# Nanobody variants against a DUF4286 domain-containing protein from Flavobacteriales

Target sequence: MKYGQIFSYRLEFNSKEEYMEKWVKPYAEPIAKVSGLISKVWMSNHEDLYSSFYLWETKEDLDNFMNSPIVAELAQLPFVKDLNIVSIPVVNEASEITRGI

Starting nanobody, numbered sequentially along the chain: QVQLQESGGGLVQAGGSLRLSCAASGRNFRIIIMGWFRQAPGKEREFVAAVIFKSGETYNADSVKGRFTISRDNAKNTVSLQMNSLKPEDTAVYYCAALIRDYDTGVSRMYWGQGTQVTVSS

Here is the predicted structure of the unmutated complex.
Amino acid sequence: MKYGQIFSYRLEFNSKEEYMEKWVKPYAEPIAKVSGLISKVWMSNHEDLYSSFYLWETKEDLDNFMNSPIVAELAQLPFVKDLNIVSIPVVNEASEITRGI
Amino acid sequence: QVQLQESGGGLVQAGGSLRLSCAASGRNFRIIIMGWFRQAPGKEREFVAAVIFKSGETYNADSVKGRFTISRDNAKNTVSLQMNSLKPEDTAVYYCAALIRDYDTGVSRMYWGQGTQVTVSS
Repeated sequence: MKYGQIFSYRLEFNSKEEYMEKWVKPYAEPIAKVSGLISKVWMSNHEDLYSSFYLWETKEDLDNFMNSPIVAELAQLPFVKDLNIVSIPVVNEASEITRGI
Repeated sequence: QVQLQESGGGLVQAGGSLRLSCAASGRNFRIIIMGWFRQAPGKEREFVAAVIFKSGETYNADSVKGRFTISRDNAKNTVSLQMNSLKPEDTAVYYCAALIRDYDTGVSRMYWGQGTQVTVSS
């Protein structure tokens, strides 16, 4: 069963340049290589709204990621605040209609 | 609501040792990652050490590697930090922090303790 996952957080910097250098560059390539990740959408207004949507092939893939060194590192970064992570099963039938899967 | 409670801080001479402890309490939760951060006056909060509760794998900041040892007790939902060979530079407020899944809400988030002072005198 596919799973959706939403990360929401604040960053202690409010510029697109720092977002790309300190957040995207170090983590995008390692995250892209995670087994069972179908897609990730990075979302930010570069001020006070930061979020990402992950689509996972299985709950096990999502759970393995949550227990991975990548998440351990993200959770310890000094500029990441108020990290909130929700994991929800995908409603396949509806999501196929709207091309979400 | 999940709460974190630190203990074990205090005053110690350089070269000495302290052991910090932190317990998570509440209902219907699971610890994913738990560890320690510290903040010295006028400095940014910095990572010290963490452990992945499922695997037991540990991570230490370079500044404390070889001197500090983190361990966890799954049954008691606790993490401990054994701090050896303490230096004046280790003086800080030490915060317990954990990424915890709350099964009542289905949300995983960071929880923080109130902090415990560690002072290392020369």

All structures and binding effects here were computed rather than measured, and they may be mistaken.

## 1. R109W

Arg109, in the binder's CDR3, only grazed target Leu83 and Asn84. R109W yielded a far looser predicted binder than the starting design, the initial baseline. No reliable bound arrangement emerged, so contacts could not explain the loss, though a bulky indole may fit poorly here.

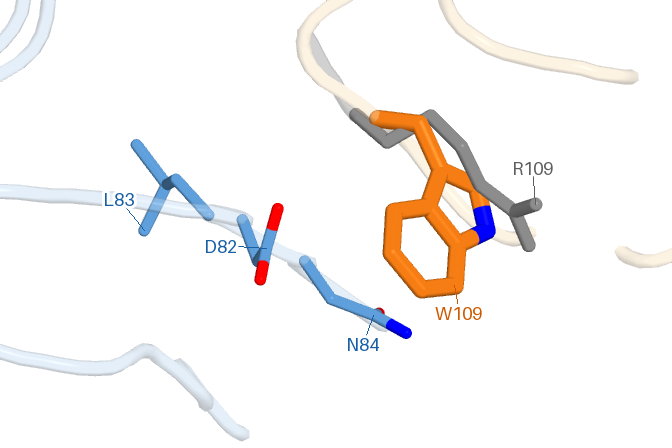
R109W beside target Asp82, Leu83 and Asn84, with the old side chain gray, the new one orange and target residues blue. These views use one predicted model apiece and draw its polar contacts as dashes; only those that persist from model to model count as bonds in the text.

## 2. Y59W + R109S

Tyr59 in CDR2 rested on the target's helical Pro69 and Ala72, while Arg109 brushed target Leu83 and Asn84. If tested, this pair was expected to come out level with the baseline. Trp59 kept only Ala72, and Ser109 remained peripheral. Unless the effects cancelled, neither the larger ring nor the lost charge mattered much.

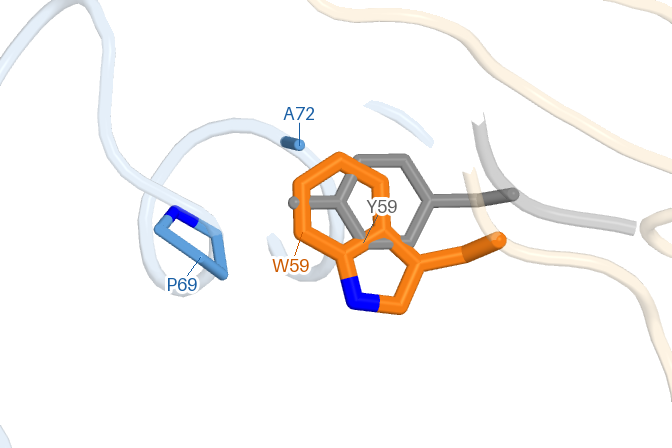
Y59W with target Pro69 and Ala72.

## 3. L99Y + S108R

In CDR3, Leu99 packed against Ile85 of a target strand, and Ser108 formed a backbone hydrogen bond with that same residue. With both replaced, modelled binding dropped steeply. The variant had no dependable placement on the target. Larger side chains may have crowded the strand pairing, but neither could be blamed individually.

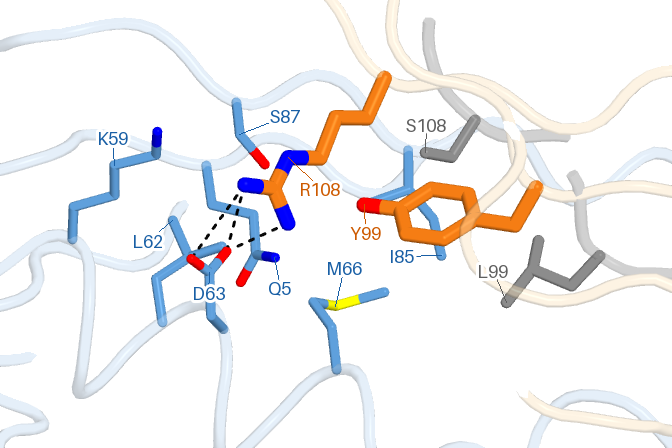
L99Y + S108R near target residues including Asp63, Met66, Ile85 and Ser87.

## 4. Y59L

The binder's Tyr59 lay against target Pro69 and Ala72. Y59L gave a far tighter predicted binder and became the baseline. Leu59 contacted target Ala72 and Glu73, and binder Ile52 picked up Pro69. A compact aliphatic side chain probably suited this helix better than a broad ring, letting its neighbor settle in.

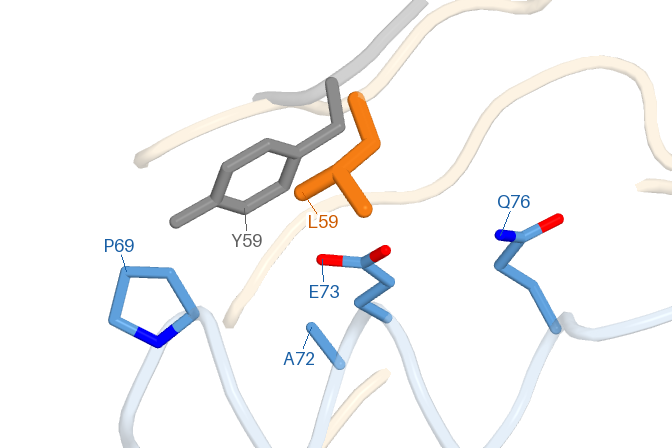
Y59L with target Pro69, Ala72, Glu73 and Gln76.

## 5. M34R + S108T

Met34 in CDR1 had no persistent target contact, and Ser108 was backbone-bonded to target Ile85. The pair was predicted to finish far behind the baseline. Arg34 also stayed off the target, while Thr108 kept the bond and added packing on Ile85. Binder Ile32 gained target Asn67, but Leu99 lost Ile85. Position 34 usually faces a nanobody's core, where a charge would be disruptive, although either replacement could have been responsible.

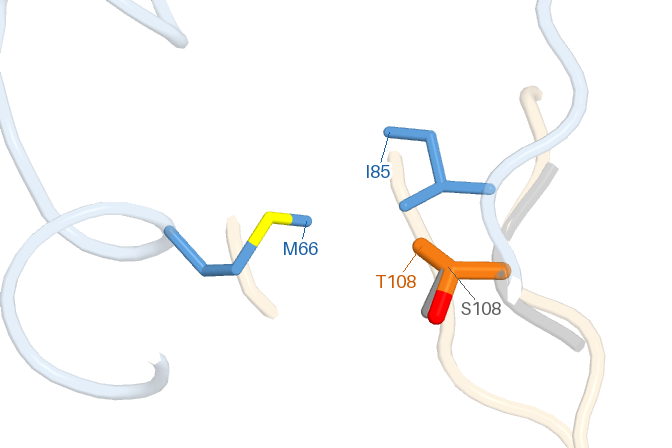
S108T with target Met66 and Ile85.

## 6. I52T + L59Y

In CDR2, Ile52 covered target Asn67, Pro69 and Ala72, and Leu59 met Ala72 and Glu73. Computed binding fell sharply with these replacements, and no trustworthy complex resulted. Restoring Tyr59 presumably surrendered the earlier gain. The starting design had docked with that tyrosine, however, so the smaller, more polar Thr52 probably contributed too.

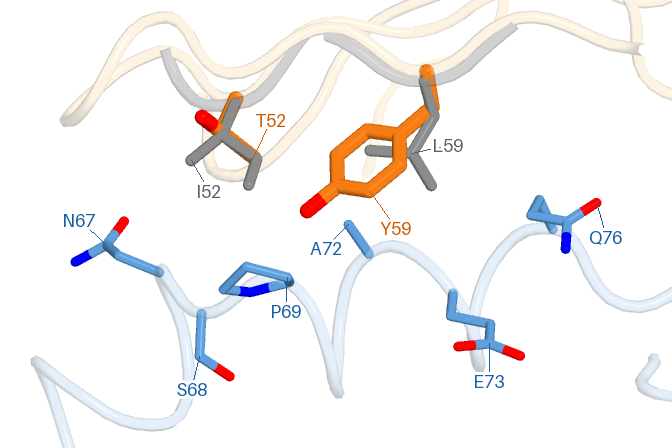
I52T + L59Y laid onto the baseline's pose, with target Asn67, Ser68, Pro69, Ala72, Glu73 and Gln76.

## 7. G106N

Gly106 in CDR3 skimmed the target strand at Ile85, Val86 and Ser87. G106N produced a binder predicted to match the baseline and was not kept. Asn106 touched the same residues just as lightly, suggesting room for a side chain but little for it to grip.

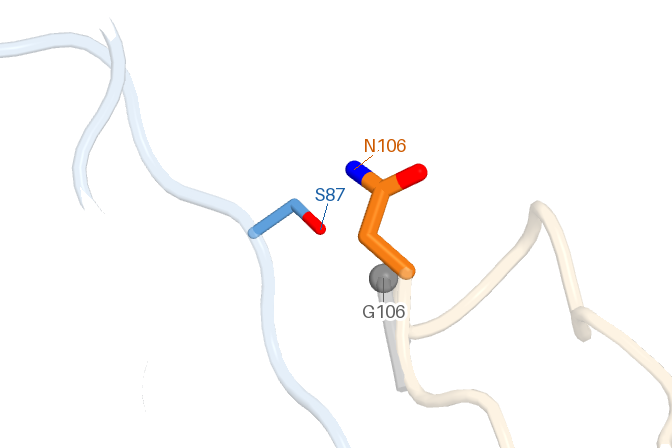
G106N beside target Ser87.

## 8. I33L

Ile33 in CDR1 sat on the target helix at Val71 and Ala72. In a test, I33L was expected to come out ahead, and it became the baseline. Leu33 retained only Ala72, and binder Leu99 lost its packing on target Ile85. These contacts did not account for the improvement.

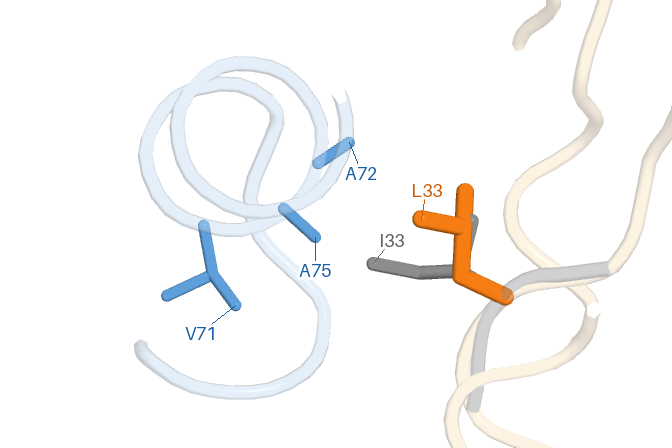
I33L with target Val71, Ala72 and Ala75.

## 9. S108M

The binder's Ser108 held target Ile85 through its backbone. With S108M, binding dropped, according to the model. Met108 preserved the hydrogen bond and added packing against target Met66 and Ile85. Accommodating a larger side chain may have strained the strand pairing, consistent with the variants carrying arginine or threonine here.

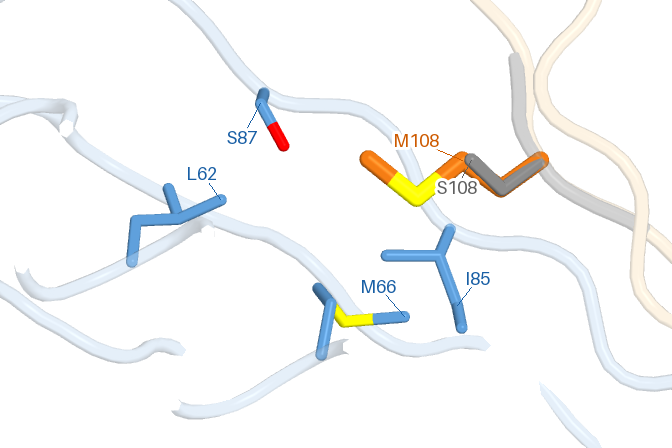
S108M among target Leu62, Met66, Ile85 and Ser87.

## 10. R101N

Arg101 in CDR3 made glancing contact with target Asp63 and Ser87. R101N yielded a predicted binder equivalent to the baseline. Asn101 had no lasting contact, so the arginine seemed to contribute little, despite the acidic residue nearby.

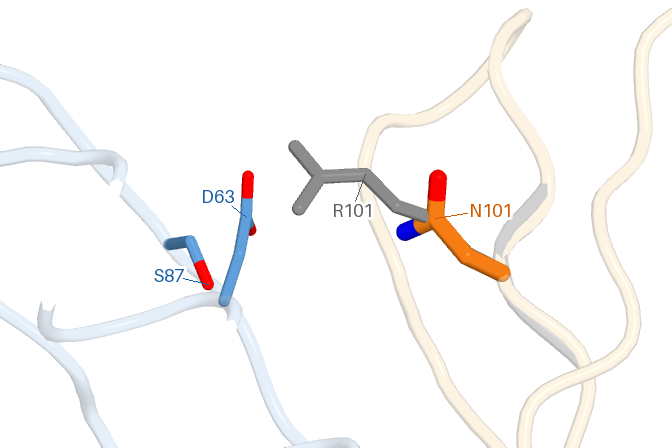
R101N with target Asp63 and Ser87.

## 11. I52M

The binder's Ile52 packed against target Asn67, Pro69 and Ala72. I52M was expected to land well behind the baseline. Met52 kept these partners and also reached target Ser68, so lost contact was not the explanation. A long, flexible chain may have fitted the start of the helix less snugly than branched isoleucine.

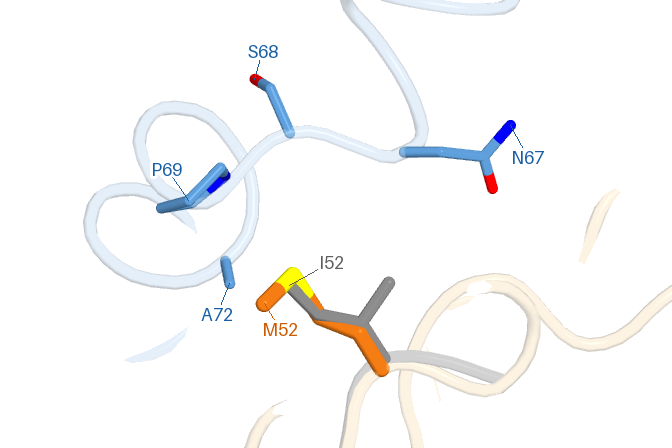
I52M with target Asn67, Ser68, Pro69 and Ala72.

## 12. A50L + G106N

Ala50 in CDR2 made no steady contact, and Gly106 lightly touched target Ile85, Val86 and Ser87. Modelled binding rose, and both replacements entered the baseline. Leu50 reached target Ala72 and Gln76, binder Leu33 gained Ala75, and binder Leu59 shifted from Ala72 to Gln76. Asn106 remained marginal and had been neutral alone, so the gain likely came from Leu50 filling a gap against the helix.

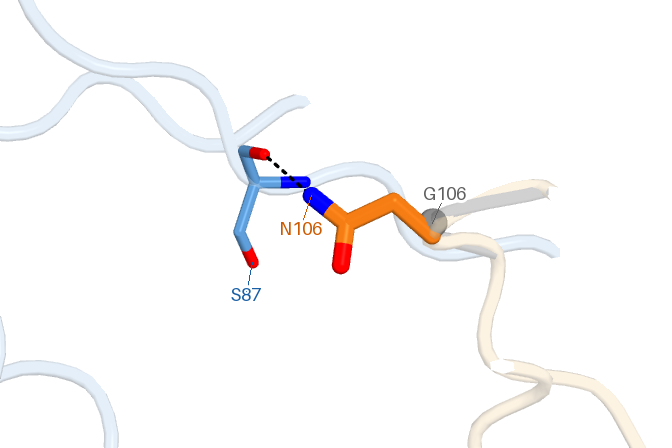
G106N next to target Ser87.

## 13. I52S

The binder's Ile52 still spanned target Asn67, Pro69 and Ala72. I52S gave a much looser predicted binder. Ser52 merely brushed Asn67, while binder Leu33 lost target Ala75 and Leu50 lost Gln76. Removing this hydrophobic bulk apparently loosened the neighboring packing as well.

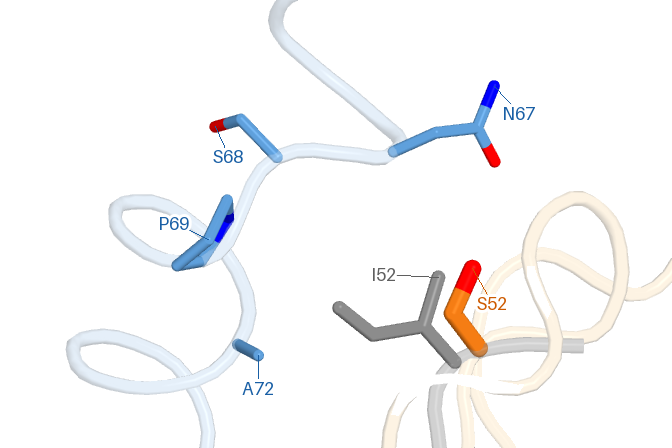
I52S with target Asn67, Ser68, Pro69 and Ala72.

## 14. I52R + M110L

Binder Ile52 contacted target Asn67, Pro69 and Ala72, while Met110 in CDR3 by now only grazed target Ala75 and Leu83. If tested, the pair was predicted to trail the baseline badly. Arg52 lost Asn67, and binder Leu33 lost Ala75, although Leu110 formed a backbone hydrogen bond with Leu83 and binder Val107 packed on target Val86. The effects were not separated, but a long, charged residue at the sensitive position 52 was the likelier cause.

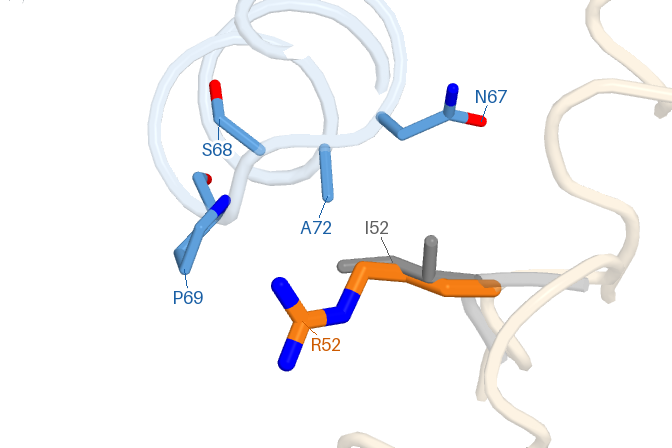
I52R with target Asn67, Ser68, Pro69 and Ala72.

## 15. L33V + N106H

Binder Leu33 lay on target Ala72 and Ala75, and Asn106 skirted Ile85, Val86 and Ser87. With both replaced, computed binding held steady, and the baseline stayed. Val33 kept only Ala72, and His106 was as peripheral as its predecessor. The Ala75 contact appeared dispensable, unless histidine offset its loss.

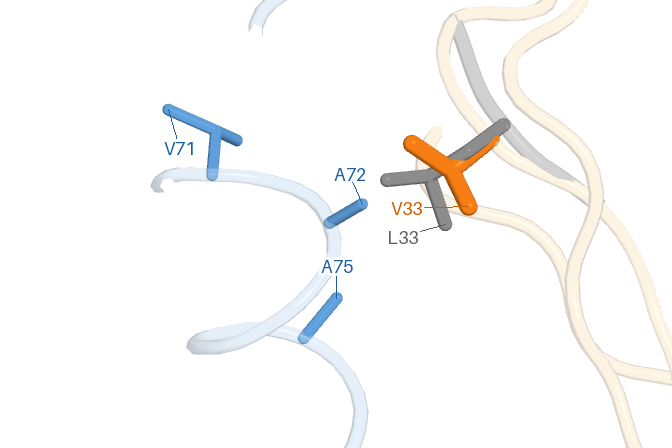
L33V with target Val71, Ala72 and Ala75.

## 16. L59V

The binder's Leu59 leaned on target Gln76. L59V yielded a looser predicted binder. Val59 had no stable target contact and was probably too short to reach the helix. Together with the aromatic variants, this suggested that leucine was about the preferred size.

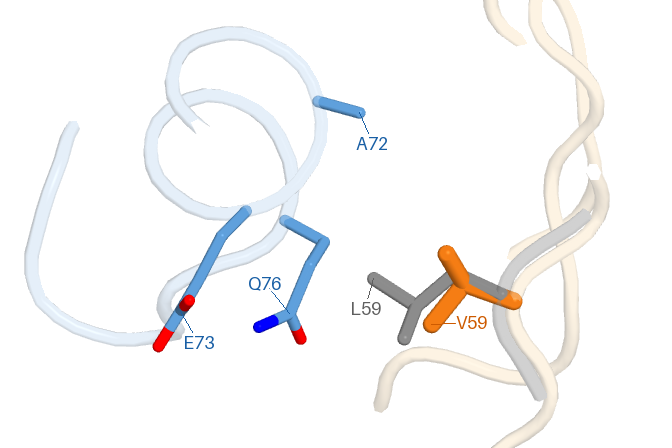
L59V with target Ala72, Glu73 and Gln76.

## 17. L50V

The binder's Leu50 bridged target Ala72 and Gln76. L50V was expected to fall behind the baseline. Val50 only just reached Ala72, although binder Leu99 regained target Ile85. Like the original alanine, valine seemed too short to fill the space.

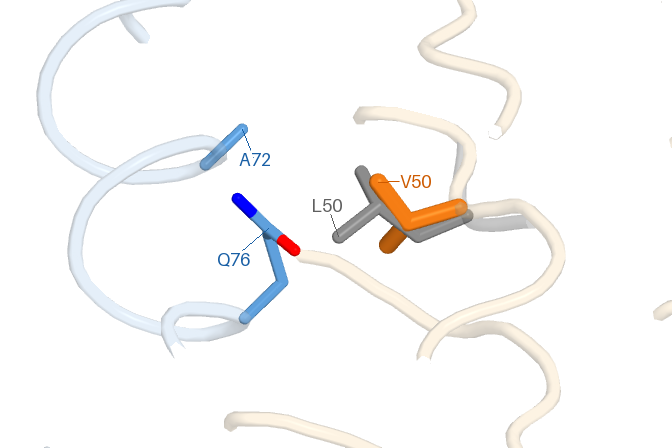
L50V with target Ala72 and Gln76.

## 18. V107Y

Val107 in CDR3 had faint contact with target Asn84, Ile85 and Val86. With V107Y, modelled binding was essentially unchanged, and the replacement was not kept. Tyr107 packed against Asn84 and Val86, but covering this probably exposed face of the strand seemed to add little.

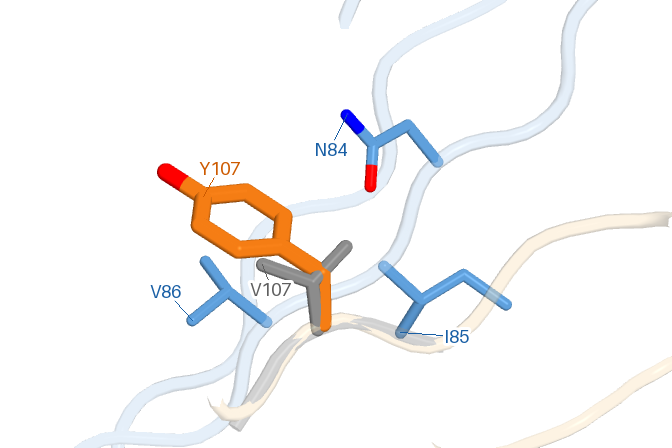
V107Y with target Asn84, Ile85 and Val86.

## The best design and what the target wants

The best design was variant 12, carrying I33L + A50L + Y59L + G106N. Its modelled interface was confident, and it was predicted to bind far better than the starting nanobody.

Final sequence: QVQLQESGGGLVQAGGSLRLSCAASGRNFRIILMGWFRQAPGKEREFVALVIFKSGETLNADSVKGRFTISRDNAKNTVSLQMNSLKPEDTAVYYCAALIRDYDTNVSRMYWGQGTQVTVSS

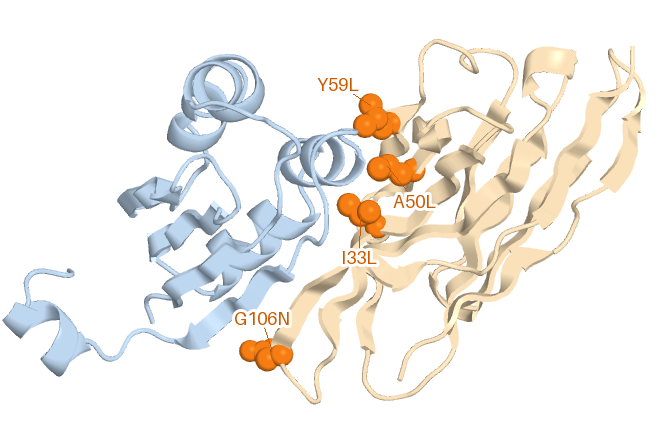
The whole final complex, with the target pale blue, the binder pale orange and side chains that differ from the start as orange spheres.

The predictions favored medium-sized aliphatic side chains against the target's helical surface from Met66 to Gln76. Binder Ile52, on Asn67, Pro69 and Ala72, was especially sensitive: every variant replacing it fared far worse. Leucine was preferred at position 50, against Ala72 and Gln76, and at position 59, against Gln76. Position 33 favored leucine over isoleucine, with valine apparently tolerated. Binder Ile32 on Met66, Lys54 on Asn67, and framework Phe37 and Phe47 on Gln76 completed this surface but were never varied.

At the target strand, the predictions favored keeping a small serine at binder position 108, backbone-bonded to Ile85. Binder positions 101, 106 and 107 were permissive. Arg101 formed a salt bridge with target Asp63 in the final model, but it also lay near the like-charged target Lys59, and its earlier replacement had made little difference.

The models argued against shortening binder residue 50 or 59, placing aromatics at 59, putting polar or long flexible residues at 52, enlarging 108, or introducing tryptophan at 109. M34R and L99Y appeared only in poorly performing pairs and remained suspect. Extra contacts alone did not ensure better predicted binding, and a close fit to the helix seemed to matter more.